Mutations in a nanobody against a bacterial MIP18 family-like domain-containing protein

The target is a bacterial MIP18 family-like domain-containing protein.

Target sequence: MNELTVDAVRESLRPIQDPEIFISIVDLGLIRTIEVSPDGSKVKVTMTLTTPFCPEGPMIVEAVNETLRALPGVHEAEVDLQWNPPWDPRKEASDEVKAELGIWD

Starting nanobody, numbered sequentially along the chain: QVQLVESGGGVVQPGRSLRLSCAASGFTSTNDFSGWYRQAPGKQRELVAYIDDDGSVIRYADSVKGRFTISRDNSKNTMYLQMNSLKPEDTAVYYCARVDVSPSYEIYWGQGTQVTVSS

Co-folded model of the target and the binder:
Amino acid sequence: MNELTVDAVRESLRPIQDPEIFISIVDLGLIRTIEVSPDGSKVKVTMTLTTPFCPEGPMIVEAVNETLRALPGVHEAEVDLQWNPPWDPRKEASDEVKAELGIWD
Amino acid sequence: QVQLVESGGGVVQPGRSLRLSCAASGFTSTNDFSGWYRQAPGKQRELVAYIDDDGSVIRYADSVKGRFTISRDNSKNTMYLQMNSLKPEDTAVYYCARVDVSPSYEIYWGQGTQVTVSS
Repeated sequence: MNELTVDAVRESLRPIQDPEIFISIVDLGLIRTIEVSPDGSKVKVTMTLTTPFCPEGPMIVEAVNETLRALPGVHEAEVDLQWNPPWDPRKEASDEVKAELGIWD
Repeated sequence: QVQLVESGGGVVQPGRSLRLSCAASGFTSTNDFSGWYRQAPGKQRELVAYIDDDGSVIRYADSVKGRFTISRDNSKNTMYLQMNSLKPEDTAVYYCARVDVSPSYEIYWGQGTQVTVSS
């Protein structure tokens, strides 16, 4: 029985914001996969960024790493940046976030 | 030493085309993204397009989609932006950018080339 859930991990990441647009990386759809080991000691997050040319990218990735390592019982955290496919806000962001970005579909 | 040099900017009438080039030199990594940003007077720098090392990942800003095409020729270490159907709103300084995604994440910028679209 694993008390650390994928949903709990996702919610722990929600306070982390893109520093230029001030929207949660979760609400932007930047978190792609979350994997938690059966005993809750290892967490792997696959994520992307709004662009590979984000000067704050390393700080965002480190904020995710720090958050994962602070979760109860976690001994090992891994954050993997995926660039393919590129972030697509039309598919990955909420309707409210799309409105804030000026994207209509 | 590493260097990004843009060329191909100029003054053109609306509806015309320009092709920008970005020559990269001194880079030893082949695992990169390269792209174009632009900055109009009084505005923030904005993404135009980017392309990965082999062209399998390409993205355009919505404002240029269908009009601009990014490409690269790795044998010449050069990236291109074909800009068709130019509008006055495309007037900006265009910057070439490169990020080596391995082993360290570092972003490089060119000095920019002016594109002016006016009658």

All structures and binding effects described here are computed predictions, not measurements.

Trial 1. The Tyr50Leu variant's predicted grip on the target is looser than the starting design's. The mutation replaces an aromatic side chain in CDR2 with a smaller aliphatic one. Neither design is placed reliably on the target, so contacts cannot explain the difference, and the start remains the running best.

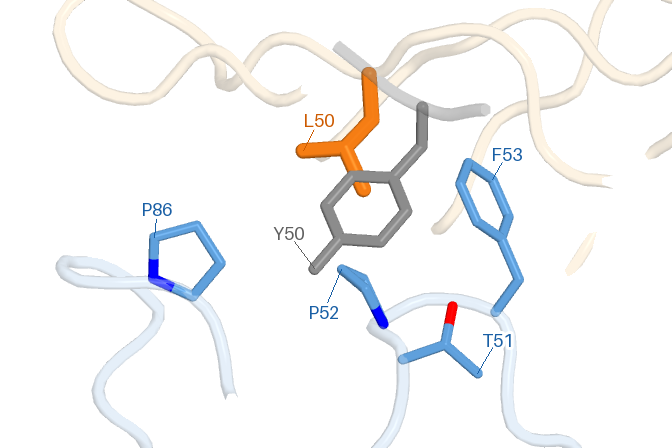
Tyr50Leu, with the old side chain in gray, the new one in orange, and target Thr51, Pro52, Phe53 and Pro86 in blue. In every panel, a dashed line is a polar contact in that particular model; the discussion ignores those that don't recur across predictions.

Trial 2. Arg59Met is flagged for a predicted affinity gain. The nanobody now takes a defined position, with its CDR2 Met59 against target Pro86. An uncharged, hydrophobic side chain plausibly suits the proline ring better than arginine does. The mutation is carried forward.

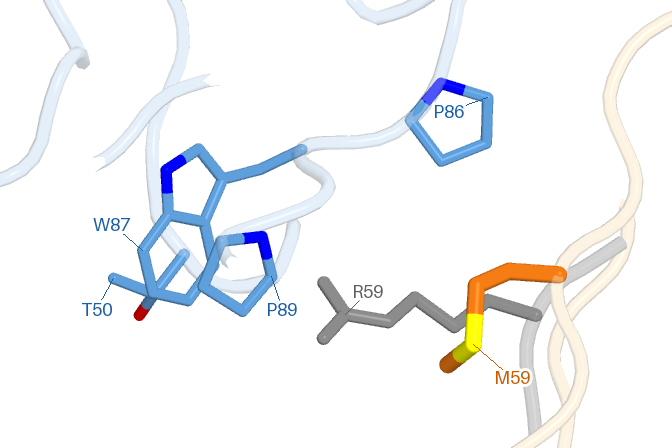
Arg59Met, shown with target Thr50, Pro86, Trp87 and Pro89.

Trial 3. Per the model, Ser34Met/Tyr105Trp probably boosts affinity. In CDR3, Tyr105 lies against target Pro58 and hydrogen-bonds to the backbone of Pro52 and Cys54. Trp105 keeps the Cys54 bond and covers target Leu49, Gly57, Pro58, Leu81 and Trp83, whereas CDR1 residue 34 only grazes target Phe53 in either form. Elsewhere, binder Phe33 gains contact with target Phe53, and binder Tyr37 loses its hydrogen bond to target Thr51. The larger ring may fill this hydrophobic patch better, but its effect is not isolated. Both mutations are kept.

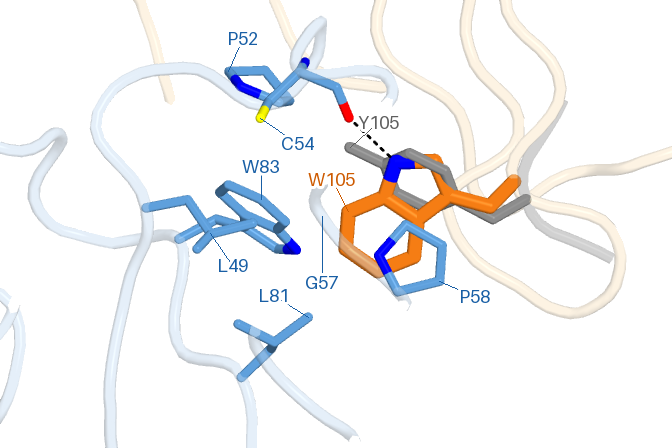
Tyr105Trp among target Leu49, Cys54, Pro58, Leu81 and Trp83.

Trial 4. The net prediction for Tyr50Lys/Met59Tyr is much poorer binding. In the running best, CDR2 Tyr50 rests on target Pro52 and Phe53, and binder Met59 on target Pro86; the variant has no dependable placement. A charge beside nonpolar rings, a bulkier residue 59, or both could be responsible. Neither mutation is kept.

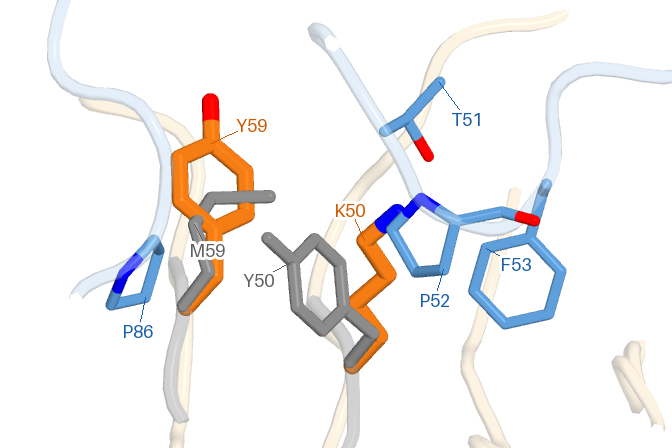
Tyr50Lys/Met59Tyr laid onto the earlier design's pose, with target Pro52, Phe53 and Pro86.

Trial 5. In silico, the Phe33Gln variant's affinity declines steeply relative to the running best. CDR1 Phe33 nestles against target Pro52, Phe53 and Trp83, and with glutamine no clear binding mode emerges. A polar amide is probably a poor substitute for a phenyl group among these rings. Phe33 stays.

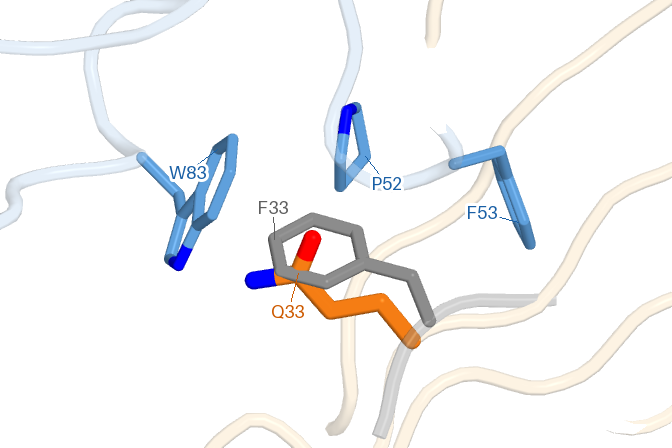
Phe33Gln beside target Pro52, Phe53 and Trp83.

Trial 6. The Val101Ile/Ile107Val variant is predicted to grip the target more tightly. In CDR3, residue 101 grows and still meets target Trp83, while residue 107 shrinks, retaining target Phe53 and Pro55 but leaving Cys54. In the framework, Tyr37 regains its hydrogen bond to target Thr51 and Leu47 reaches target Phe53. The pair may let the surfaces settle together more closely, and both mutations are carried forward.

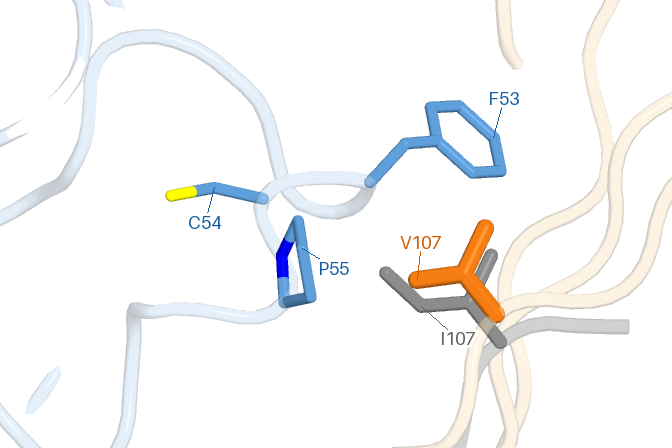
Ile107Val beside target Phe53, Cys54 and Pro55.

Trial 7. Phe33Leu/Ala97Met is flagged for a large predicted affinity loss. Binder Phe33 and CDR3 Ala97 both adjoin target Phe53 in the running best, but the variant cannot be positioned with confidence. Leucine removes an aromatic partner and methionine may crowd the target's ring, effects that cannot be separated here. The running best is unchanged.

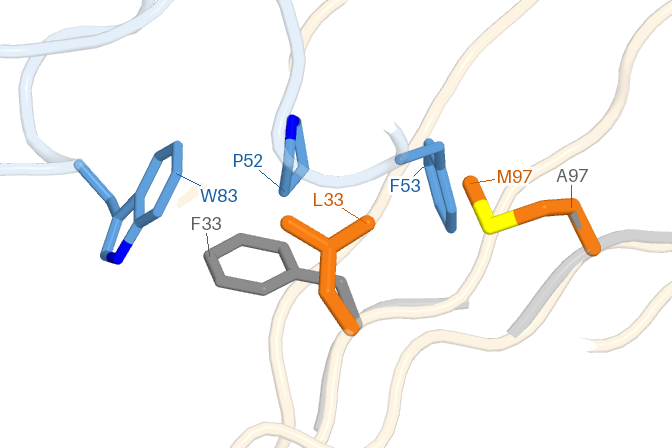
Phe33Leu/Ala97Met superimposed on the earlier design's pose, with target Pro52, Phe53 and Trp83.

Trial 8. According to the model, Asp53Asn/Val57Ile/Pro103Ser probably raises affinity. CDR2 Val57 touches target Asn84 and Pro86, and the longer isoleucine also reaches target Trp83. Binder positions 53 in CDR2 and 103 in CDR3 make no persistent target contact before or after. Added hydrophobic packing is one likely contributor, although altered charge or loop flexibility could also matter. All three mutations enter the running best.

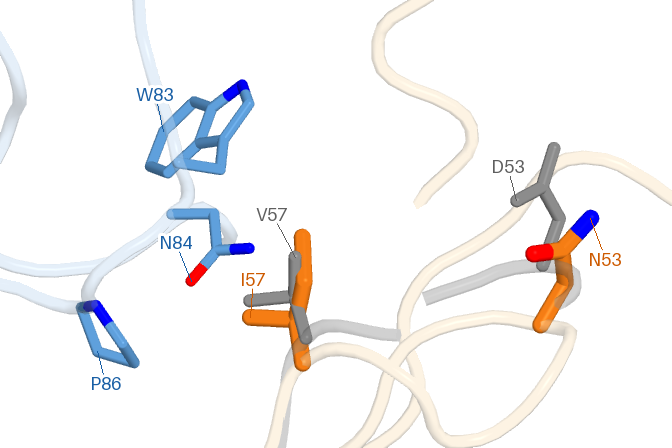
Val57Ile and Asp53Asn, shown with target Trp83, Asn84 and Pro86.

Trial 9. For Phe33Ser/Val99Gln, the computed result is much poorer binding. Binder Phe33 and CDR3 Val99 both lie against target Pro52 and Phe53, and their polar replacements leave the nanobody's placement uncertain. Loss of nonpolar cover for this target loop is a reasonable explanation, though the share of each mutation is unknown. Both are discarded.

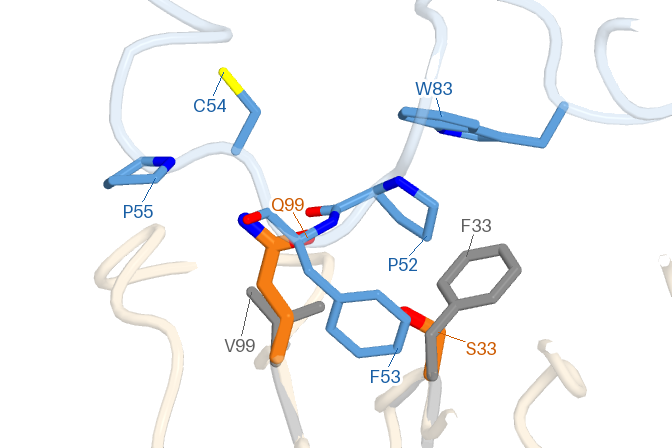
Phe33Ser/Val99Gln laid onto the earlier design's pose, with target Pro52, Phe53, Pro55 and Trp83.

Trial 10. In silico, the Phe33Tyr/Trp105Tyr variant's affinity falls far below that of the running best. Binder Tyr33 keeps the partners of phenylalanine. Binder Tyr105 retains target Pro58 and hydrogen-bonds to the Pro52 backbone, but gives up target Leu49, Gly57, Leu81 and Trp83. Framework Asp62 also stops packing against target Arg90. The hydrogen bond seems not to replace tryptophan's broad coverage, although the new hydroxyl at position 33 may carry its own cost. Neither mutation is kept.

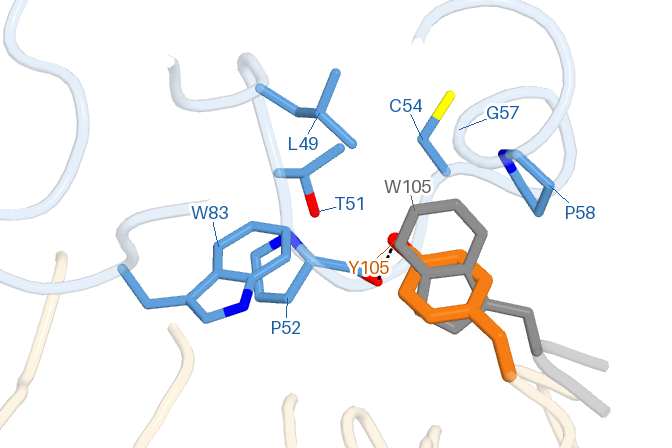
Trp105Tyr among target Leu49, Pro52, Gly57, Pro58 and Trp83.

Trial 11. The Phe33Ile/Ile101Met variant's modelled grip is looser than before. Binder residue 33 still meets target Pro52, Phe53 and Trp83, and binder residue 101 still meets target Trp83. The unchanged partners do not explain the decline, which might reflect finer differences in shape or flexibility. The running best stands.

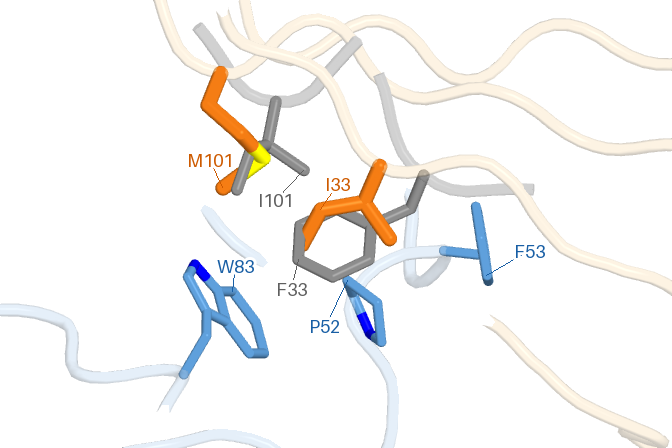
Phe33Ile/Ile101Met beside target Pro52, Phe53 and Trp83.

Trial 12. Phe33Ile/Tyr50Trp/Val107Lys is flagged for a large loss of predicted affinity. Binder Ile33 preserves the contacts at its position, and binder Trp50 adds target Pro86 to Pro52 and Phe53. However, binder Lys107 touches only target Phe53, losing Pro55, and binder Ile101 parts from target Trp83. A charge at this nonpolar site may contribute, but no single mutation can be blamed. None is retained.

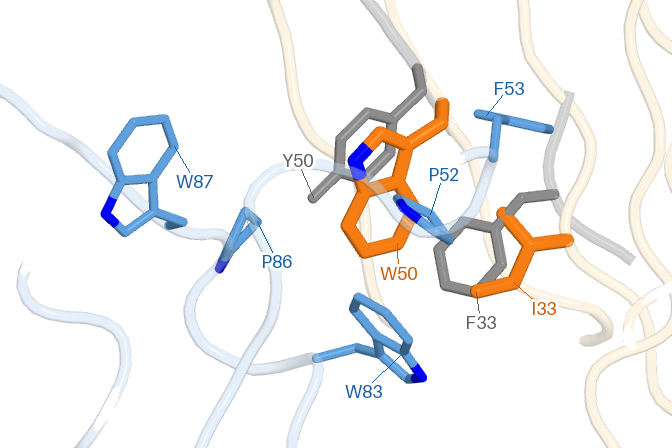
Tyr50Trp and Phe33Ile, shown with target Pro52, Phe53, Trp83 and Pro86.

Trial 13. Per the model, Ala97Phe/Arg98Ile probably lowers affinity greatly. In CDR3 of the running best, Ala97 sits against target Phe53, which binder Arg98 only brushes. The variant finds no reliable orientation. A ring at position 97 may occupy space that target Phe53 needs, and replacing the arginine could disturb CDR3 itself. Both mutations are dropped.

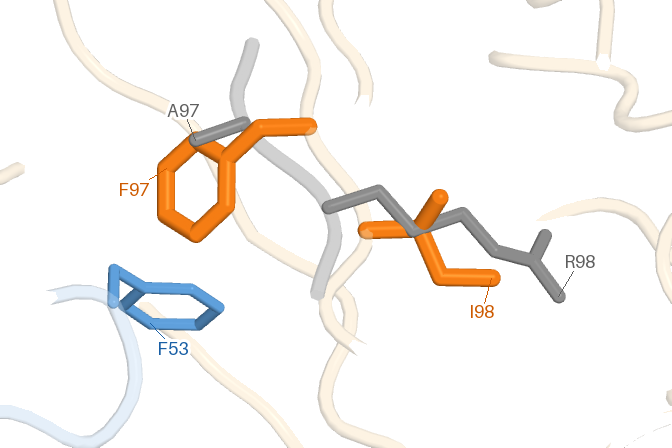
Ala97Phe/Arg98Ile beside target Phe53.

Trial 14. The prediction for Phe33Arg comes down to much poorer binding. Binder Phe33 fits against target Pro52, Phe53 and Trp83, whereas the arginine variant has no well-defined placement. As with glutamine, this single mutation suggests that the cluster of rings accommodates a strongly polar side chain badly. Phe33 is retained.

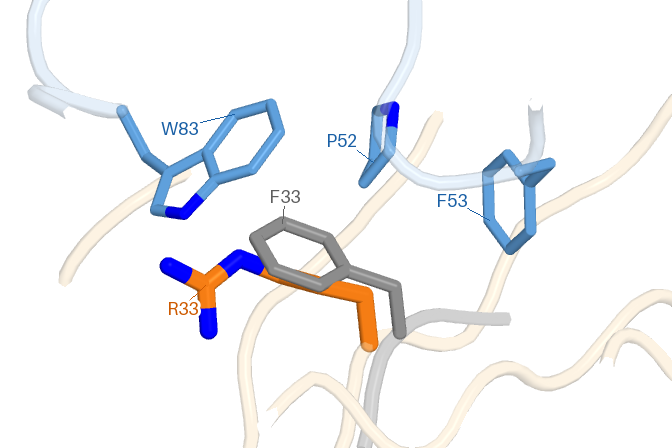
Phe33Arg beside target Pro52, Phe53 and Trp83.

Trial 15. The Phe33Val/Ile57Ser/Trp105Ser variant's computed affinity drops sharply relative to the running best. Binder Val33 no longer reaches target Trp83, and binder Ser57 trades packing against that residue for a hydrogen bond to its backbone. Binder Ser105 keeps only target Pro58. Packing is also lost between binder Asp62 and target Arg90, and between binder Val107 and target Pro55. Together, the smaller side chains probably remove too much hydrophobic surface, and none is carried forward.

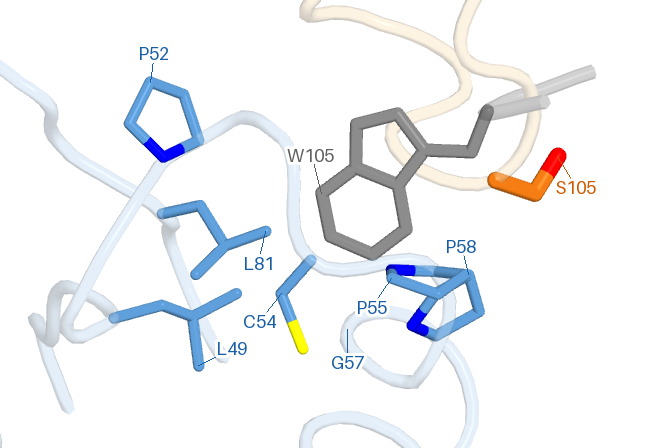
Trp105Ser, shown with target Leu49, Gly57, Pro58 and Leu81.

Trial 16. The Ala97Phe/Val99Phe/Trp105Val variant is expected to hold the target far more loosely. In the running best, the small binder residues Ala97 and Val99 border target Phe53, and binder Trp105 spans the patch around target Pro58. The variant yields no trustworthy arrangement, perhaps through crowding at the first site and lost coverage at the second. The running best is unchanged.

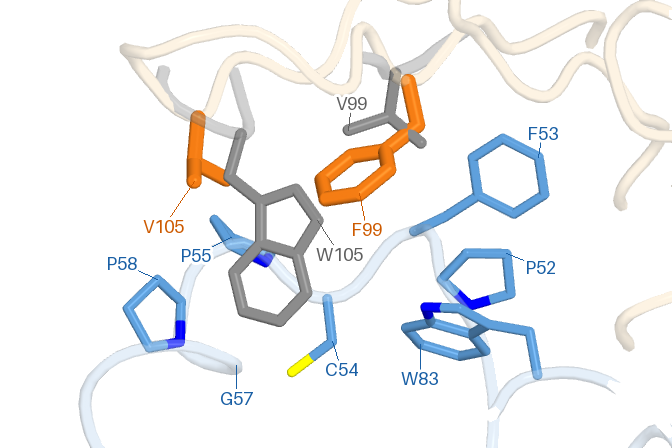
Trp105Val and Val99Phe laid onto the earlier design's pose, with target Pro52, Phe53, Pro58 and Trp83.

The best design overall comes from trial 8 and carries Ser34Met/Asp53Asn/Val57Ile/Arg59Met/Val101Ile/Pro103Ser/Tyr105Trp/Ile107Val. It is predicted to bind far better than the start, with moderate confidence in the modelled interface.

Final sequence: QVQLVESGGGVVQPGRSLRLSCAASGFTSTNDFMGWYRQAPGKQRELVAYIDNDGSIIMYADSVKGRFTISRDNSKNTMYLQMNSLKPEDTAVYYCARVDISSSWEVYWGQGTQVTVSS

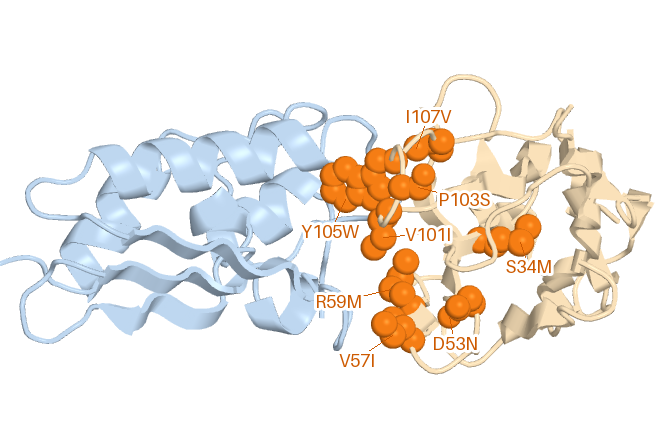
The final complex, with the target in pale blue, the binder in pale orange and side chains that differ from the start as orange spheres.

The predictions favor a largely hydrophobic binder surface fitted around target Pro52, Phe53 and Trp83. In the binder, this means phenylalanine at 33, tyrosine at 50, small nonpolar residues at 97 and 99, and tryptophan at 105 to reach across to target Leu49, Pro58 and Leu81. Aliphatic binder residues complete the fit: Ile57 and Ile101 on target Trp83, Met59 on target Pro86, and Leu47 and Val107 on target Phe53. The framework adds a hydrogen bond from Tyr37 to target Thr51 and a salt bridge from Asp62 to target Arg90, although Asp62 also lies near the like-charged target Asp88.

The predictions most directly disfavor polar or charged replacements for binder Phe33. On the less certain evidence of combined mutations, they also argue against lysine at 50 or 107, bulk at 97 or 99, a polar residue at 99, and a smaller side chain at 105.